Side-chain replacements in a nanobody against ribosomal protein uL18

The target is large ribosomal subunit protein uL18: MKTSERQRLRERRKQRVKNHVQRNKEKLRLTVFKTAKHIYAQIINDLEGKTLVAESTLSPGFKQQLQNGGNVKAAQLVGHLLAEKAVQQGIKEVYYDRNGFVYTGRMKALADAVREKGIKF

The starting nanobody, numbered sequentially along its chain, is: EVQLVESGGGLVQPGRSLTLSCAASGFPPNFMNMGWYRQAPGKQRELVAAILIIGTTYADSVKGRFTISRDNAKNSIYLQMNSLRPEDTALYYCAIYVGGYVDIDNPSSAEYWGQGTQVTVSS

Modelled complex:
């Protein structure tokens, strides 16, 4: 009984993890990376292995508006520009992948800017 | 500023191999979406291979013969071209996507390009 029950519980935990990963893979993924001077964001379709939209503080569109890529204002602009393109492609919902960065400062500012355009996550 | 410099082109006989390289600067190599494109005389520029942060893609005409790869230490991507054919003759370009739509089948969507390196495959 105890050994059989432990096996059953372990299998249920494995299934819950598997189901959670599968659901995240079915969503489009907003992945963000930053350095001291720059921030980079992409919306990725993991099922197809494709990047749909990308934006960064190195893009011509960003550079036409701001010079400094390393601050909260820059992250807001990157988020705004990315989300504008994403909405034009009909993207309504993403999963936020912070690449290990803490949800504060520039990471939060970019996320808030994307949400302001109506994208859920 | 983002800069791309291609090298490694040349004249080779059918069946031989070449390795193209593209040195990138001004962008972190492990978060870049880059690709190799080619343009033969009188044709439109077409995808050869792309390397994204989550995978690689190849045109059907080069699958099994060409391999795209990345060396983060050198900020470079490479195109290993094996079993070259005369129809592979073209000017080969490196490109990077830093903003906007990432449509690898539409070269107009890339923002920065190298100068190109010529590959000629002939007897």
């Amino acid at each position: 009984m105890k050994t059989s029950e432990r096996q059953r519980l372990r299998e249920r935990r494995k299934q819950r993890v598997k189901n959670h990963v599968q659901r995240n893979k079915e969503k489009l993924r907003l992945t963000v990376f930053k350095t001291a001077k720059h921030i980079y964001a992409q919306i990725i379709n993991d099922l197809e292995g494709k990047t749909l939209v990308a934006e960064s503080t190195l893009s011509p569109g960003f550079k036409q508006q701001l010079q400094n890529g390393g601050n909260v204002k820059a992250a807001q602009l990157v988020g705004h520009l990315l989300a504008e393109k994403a909405v034009q492609q009909g993207i309504k919902e993403v999963y936020y992948d912070r690449n290990g960065f803490v949800y504060t400062g520039r990471m939060k500012a970019l996320a808030d800017a994307v949400r302001e355009k109506g994208i859920k996550f | 500023e983002v800069q791309l410099v291609e090298s490694g082109g040349g004249l080779v006989q059918p069946g031989r191999s070449l390795t193209l390289s593209c040195a990138a600067s001004g962008f972190p190599p492990n978060f870049m979406n880059m690709g190799w494109y080619r343009q033969a005389p009188g044709k439109q520029r077409e995808l050869v291979a792309a390397i994204l942060i989550i995978g690689t893609t190849y045109a059907d005409s080069v699958k099994g013969r060409f391999t795209i790869s990345r060396d983060n230490a050198k900020n470079s991507i490479y195109l290993q071209m094996n079993s070259l054919r005369p129809e592979d003759t073209a000017l080969y370009y490196c490109a990077i996507y830093v903003g906007g739509y990432v449509d690898i089948d539409n070269p107009s969507s890339a923002e920065y390009w190298g100068q190109g390196t010529q590959v000629t495959v002939s007897s």

All structures and binding outcomes here are computed, not measured.

Round 1 tries L52->N/V98->M. Binder L52 rests against target K50, while binder V98 touches target S59 and hydrogen-bonds through its backbone to S56. Is predicted binding better or worse than at the start?

Result: Far worse, so the starting design remains the incumbent. No reliable bound arrangement emerges, and neither replacement can be blamed individually.

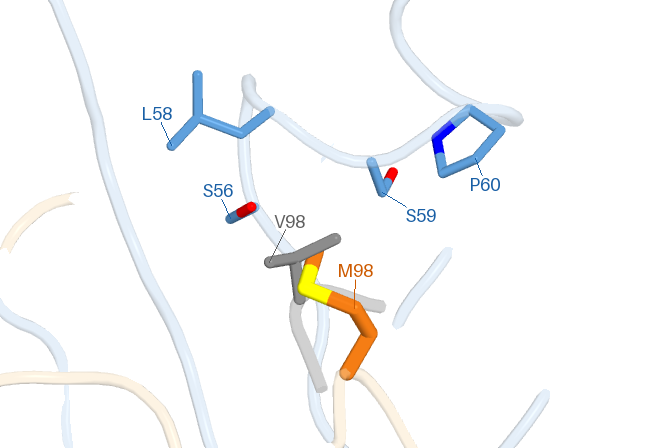
V98->M, with the old side chain gray, the new one orange, and target S56, L58 and S59 blue. The close-ups each come from a single predicted structure, whose polar contacts are dashed; only those that persist from model to model count as bonds in the text.

Round 2 tries N33->H/I54->F. Binder N33 hydrogen-bonds to target Q42, and binder I54 lies against target I44 and G49. Would you estimate that this strengthens, weakens or preserves binding?

Result: Weakens it greatly, by this estimate. The binder's placement becomes uncertain, perhaps because one or both rings are too bulky.

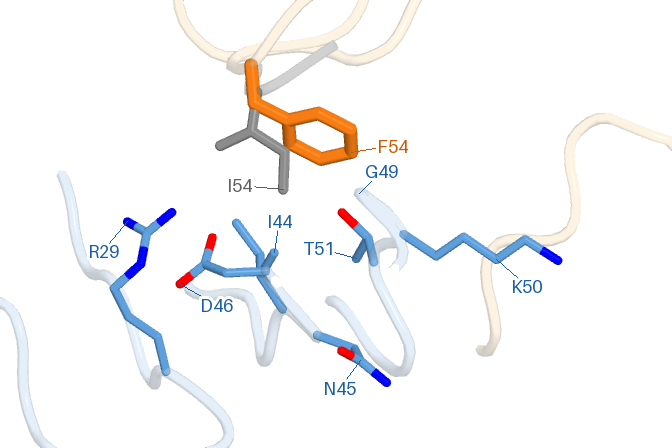
I54->F beside target I44 and G49.

Round 3 tries N33->Q/Y101->Q. Binder N33 bonds to target Q42, while binder Y101 touches target V53, K85 and Q89 and hydrogen-bonds to Q88. Does predicted binding rise?

Result: No, it falls sharply, with no dependable complex. Losing the aromatic ring may matter, though the paired replacements leave that open.

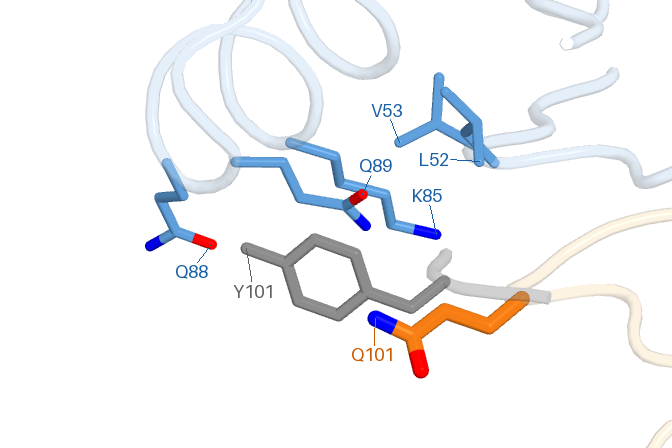
Y101->Q near target V53, K85, Q88 and Q89.

Round 4 tries E111->D in the binder's CDR3 loop, where E111 touches target P60. Is modelled binding better or worse than the incumbent's?

Result: Better, and D111 is carried forward. Aspartate keeps the charge and the P60 contact on a shorter side chain, while binder F31 loses its backbone hydrogen bond to target Q42. These contacts do not explain the gain.

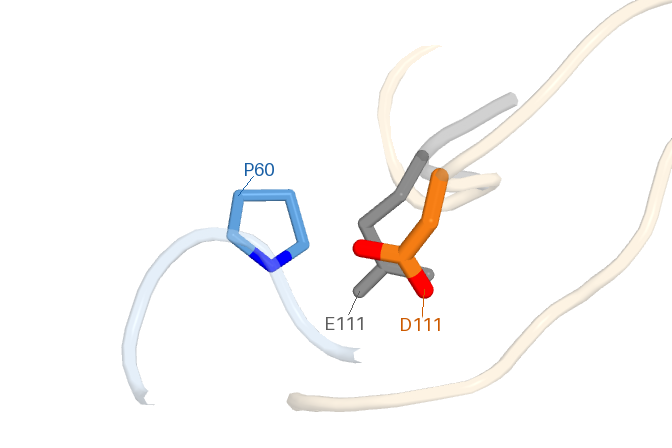
E111->D beside target P60.

Round 5 tries Y101->G, removing the binder side chain that meets the target helix around K85 and Q89. What is your estimate of the effect?

Result: Binding weakens greatly, by this estimate, and no convincing placement remains. Glycine offers no packing surface and loosens the backbone, either of which could unsettle CDR3.

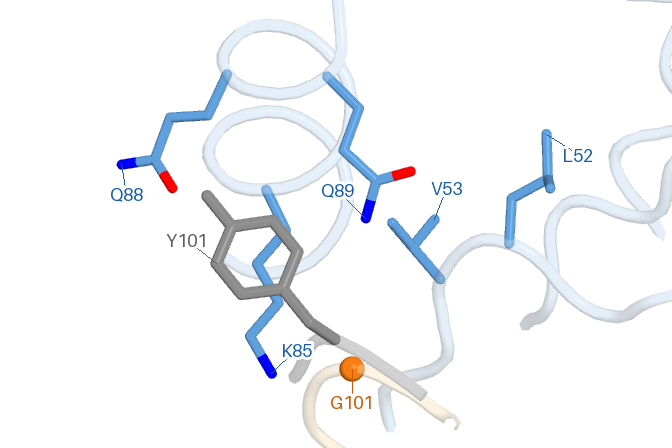
Y101->G near target K85, Q88 and Q89.

Round 6 tries G99->R. Binder G99 only grazes target A54, E55 and S59. Does computed binding rise?

Result: No, it falls steeply, leaving no trustworthy complex. The flanking binder residues hydrogen-bond to the backbone of a target strand, and arginine may disturb that close pairing.

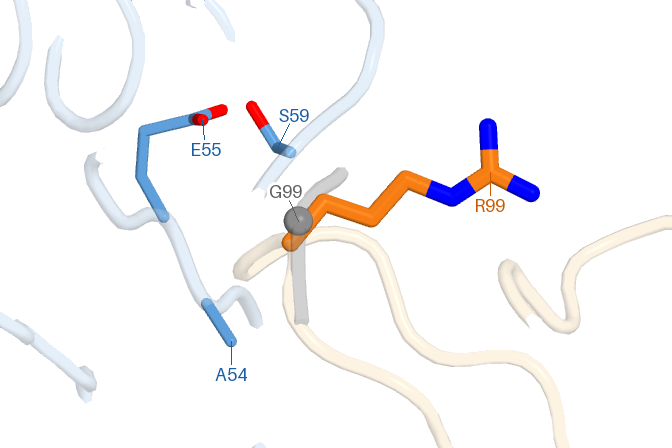
G99->R overlaid on the earlier design's pose, near target A54, E55 and S59.

Round 7 tries F31->S/G100->M/D111->M. Binder F31 covers target T31, F33, Y40 and Q42, binder G100 pairs backbones with target A54, and binder D111 touches target P60. Is predicted binding better or worse?

Result: Far worse, with no settled binding position. Lost packing at 31 or crowding at 100 could contribute, but the effects cannot be separated.

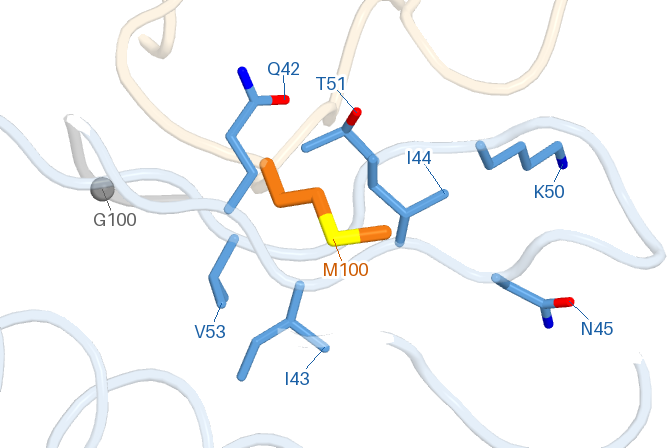
G100->M overlaid on the earlier design's pose, with target Q42, I44, T51 and V53.

Round 8 tries L52->N alone. In the incumbent, this CDR2 leucine only brushes target G49, K50 and T51. Would you expect stronger, weaker or unchanged binding?

Result: Much stronger, by this estimate, and N52 is kept. It hydrogen-bonds to target T51 and the G49 backbone. Binder N33 also gains T51 and binder V102 gains target L52, although binder Y101 leaves target V53. A small amide apparently suits polar groups that leucine cannot bond with.

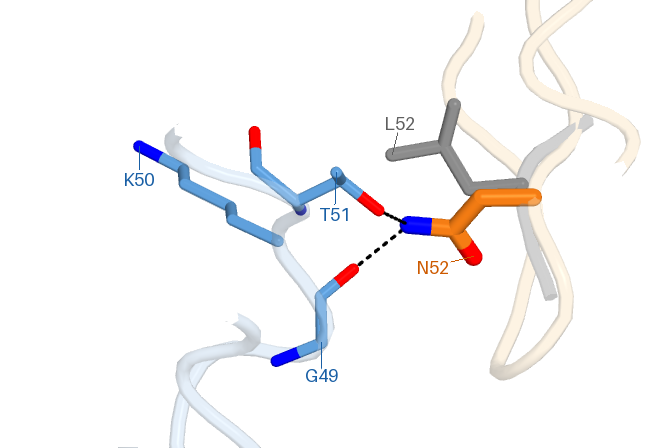
L52->N beside target G49, K50 and T51.

Round 9 tries G99->A, adding a methyl group where the binder skims target A54, E55 and S59. Does predicted binding rise?

Result: No, it falls. Alanine touches E55, but binder Y112 loses contact with target P60. The loop may need glycine's small size or its unusual backbone angles.

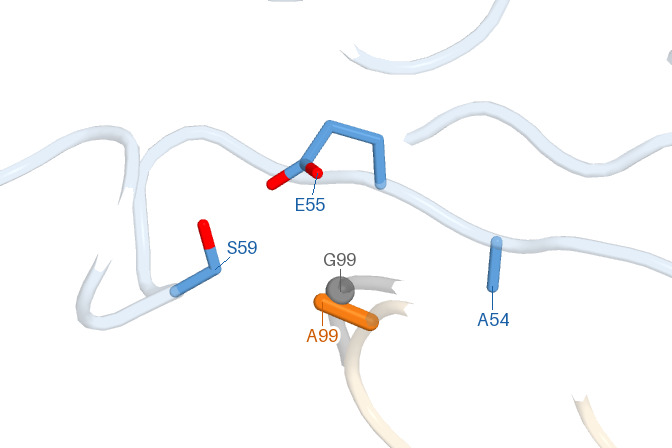
G99->A near target A54, E55 and S59.

Round 10 tries I54->L, where the binder's isoleucine sits against target I44 and G49. Is modelled binding better or worse?

Result: Neither; predicted binding looks about equal, and I54 stays. Leucine makes the same contacts, suggesting that either branching pattern fits.

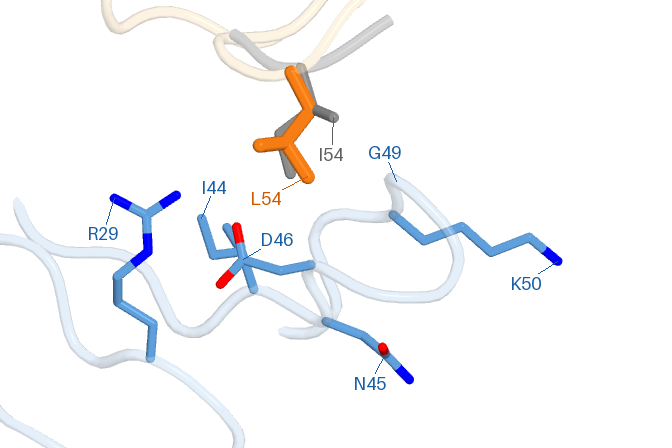
I54->L beside target I44 and G49.

Round 11 tries I54->Y/Y101->H. Binder I54 contacts target I44 and G49, while binder Y101 meets target K85 and Q89 and bonds to Q88. Does this strengthen, weaken or preserve predicted binding?

Result: Weakens it greatly, by this estimate. Binder Y54 keeps I44, loses G49, and both touches and hydrogen-bonds to target R29. Binder H101 retains the helix contacts and adds a bond to Q89. The extra bonds may not repay the cost of displacing water, but neither replacement is isolated.

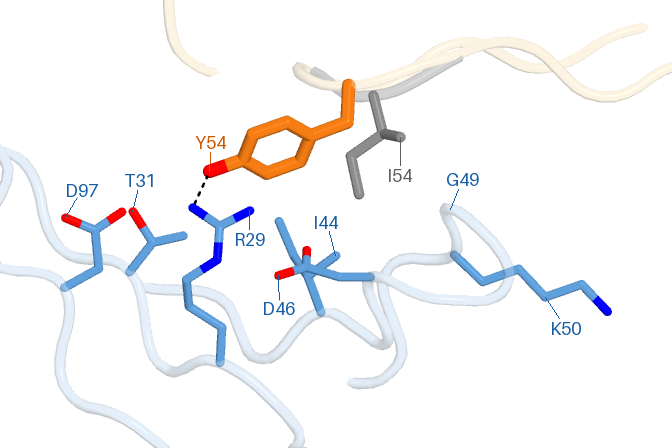
I54->Y near target R29, I44 and G49.

Round 12 tries N33->L/I53->Q/V98->M. Binder N33 bonds to target Q42 and T51, binder I53 touches target I44, and binder V98 meets target S56 and S59. Does computed binding rise?

Result: Yes, it rises, and all three are kept. Binder L33 gives up its hydrogen bonds but touches T51, while binder Q53 keeps I44 and bonds to target R29. Binder M98 preserves the backbone bonds to S56 and reaches target L58. Added packing may help, though no single replacement earns the credit. The incumbent now holds both replacements from round 1, so their effect seems to depend on the surrounding sequence.

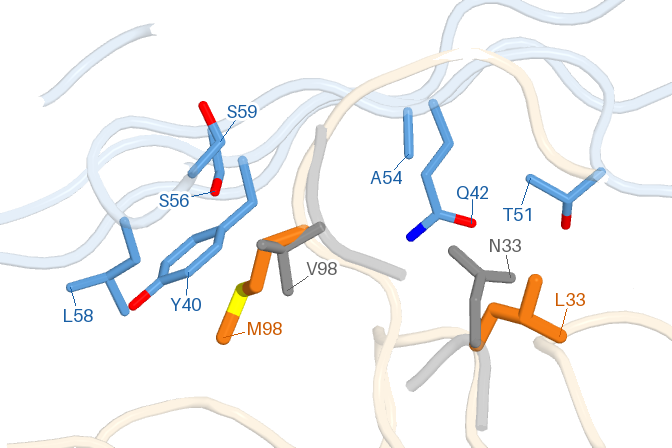
V98->M and N33->L with target Q42, T51, S56, L58 and S59.

Round 13 tries P29->V/F31->L in CDR1. Binder P29 has no lasting target contact. Binder F31 touches target T31, V32, F33, Y40 and Q42, with a backbone bond to Q42. Is predicted binding better or worse?

Result: Better, and both join the incumbent. V29 likewise makes no lasting contact, while L31 keeps F33, Y40 and the backbone bond. Binder M32 gains target Q42, and binder I54 gains target I44 and D46, though some contacts elsewhere lapse. The loop may settle more comfortably, through either replacement.

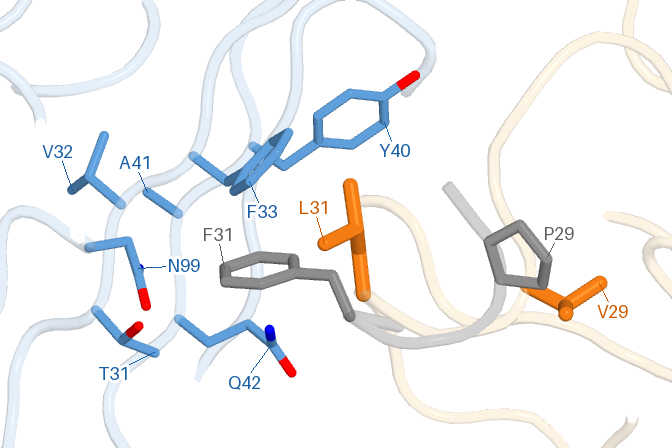
F31->L and P29->V with target F33, Y40 and Q42.

Round 14 tries G99->Y at the binder glycine lightly touching target A54, E55 and S59. How would you estimate binding responds?

Result: It weakens greatly, by this estimate. Tyrosine lies against target E55, S59 and P60, but binder V2, L31 and M32 lose target L58, Y40 and Q42, respectively. Accommodating a side chain here probably shifts the rest of the binder.

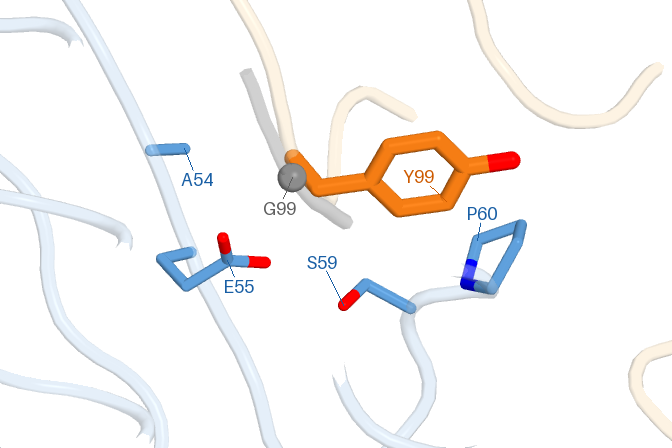
G99->Y near target E55, S59 and P60.

Round 15 tries G26->L/Q53->L/Y112->K. Binder G26 grazes target Y40 and L58, and binder Q53 touches target I44. Binder Y112 rests on target P60 and hydrogen-bonds to K63 and the L58 backbone. Does predicted binding rise?

Result: No, it falls. Binder L26 remains peripheral and binder L53 adds target Q42, but K112 holds no stable contact. Losing the tyrosine's interactions is a plausible cause, untested alone.

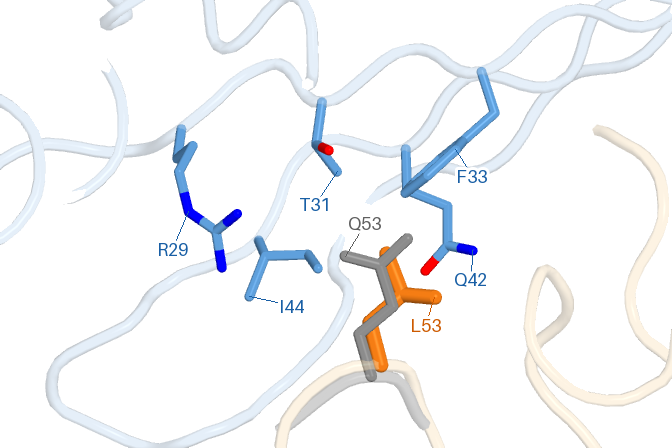
Q53->L beside target Q42 and I44.

Round 16 tries L33->F. Binder L33 now only brushes target Q42 and T51. Is modelled binding better or worse?

Result: Far worse. The ring contacts T51 and binder Y101 gains helix contacts, but binder M32 loses Q42. Phenylalanine may be too large to fit without displacing its neighbors.

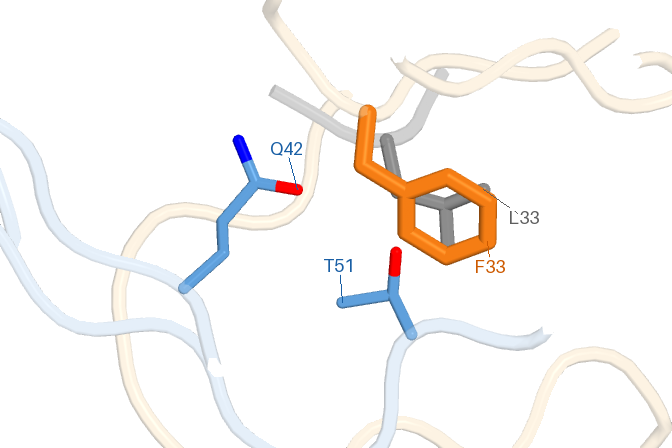
L33->F beside target Q42 and T51.

Round 17 tries Q53->W, where the binder's glutamine lies against target I44. Would you estimate that this strengthens, weakens or preserves binding?

Result: Weakens it, by this estimate. Tryptophan leaves I44 to rest on target R29 and hydrogen-bond to target N99, while binder L31 and M32 lose packing against target Y40 and Q42. The new contacts apparently do not compensate.

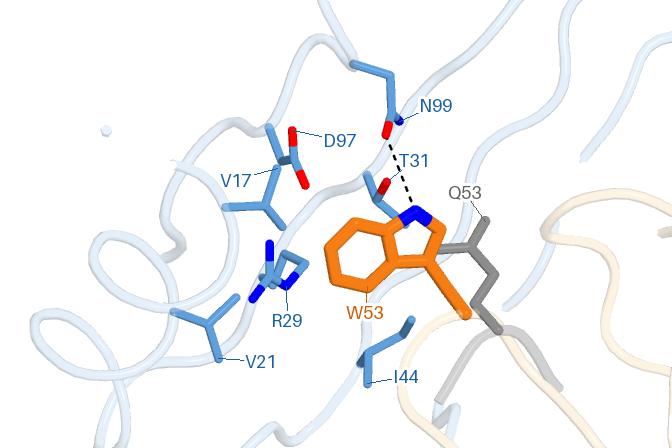
Q53->W near target R29, I44 and N99.

The best design is the incumbent from round 13, carrying P29->V/F31->L/N33->L/L52->N/I53->Q/V98->M/E111->D and predicted to bind far better than the start: EVQLVESGGGLVQPGRSLTLSCAASGFPVNLMLMGWYRQAPGKQRELVAAINQIGTTYADSVKGRFTISRDNAKNSIYLQMNSLRPEDTALYYCAIYMGGYVDIDNPSSADYWGQGTQVTVSS

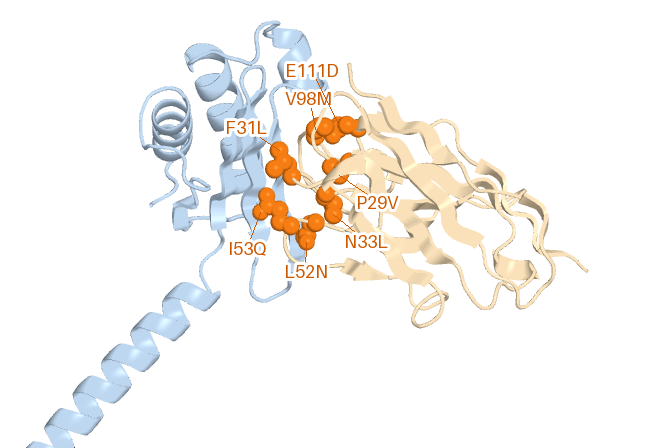
The final complex, with the target pale blue, the binder pale orange, and side chains that differ from the start as orange spheres.

The predictions favor a binder whose residues 98, 100 and 102 pair backbones with target S56, A54 and L52, with glycine retained at binder 99. They favor tyrosine at binder 101 against the target helix, aspartate over glutamate at 111, and probably tyrosine at 112. In CDR2, they favor asparagine at 52 for bonding to target G49 and T51, and moderate side chains over target I44: glutamine at 53, and isoleucine or leucine at 54. Binder F27, P28, L31, M32 and M98 supply nonpolar packing around target Y40, although V29, L31, L33, Q53 and M98 improve predictions only as tested in groups.

The predictions disfavor every side chain tried at binder 99, glycine at 101, and bulky rings at 33, 53 and possibly 54. Extra local contacts often accompany weaker predicted binding when established ones are lost elsewhere.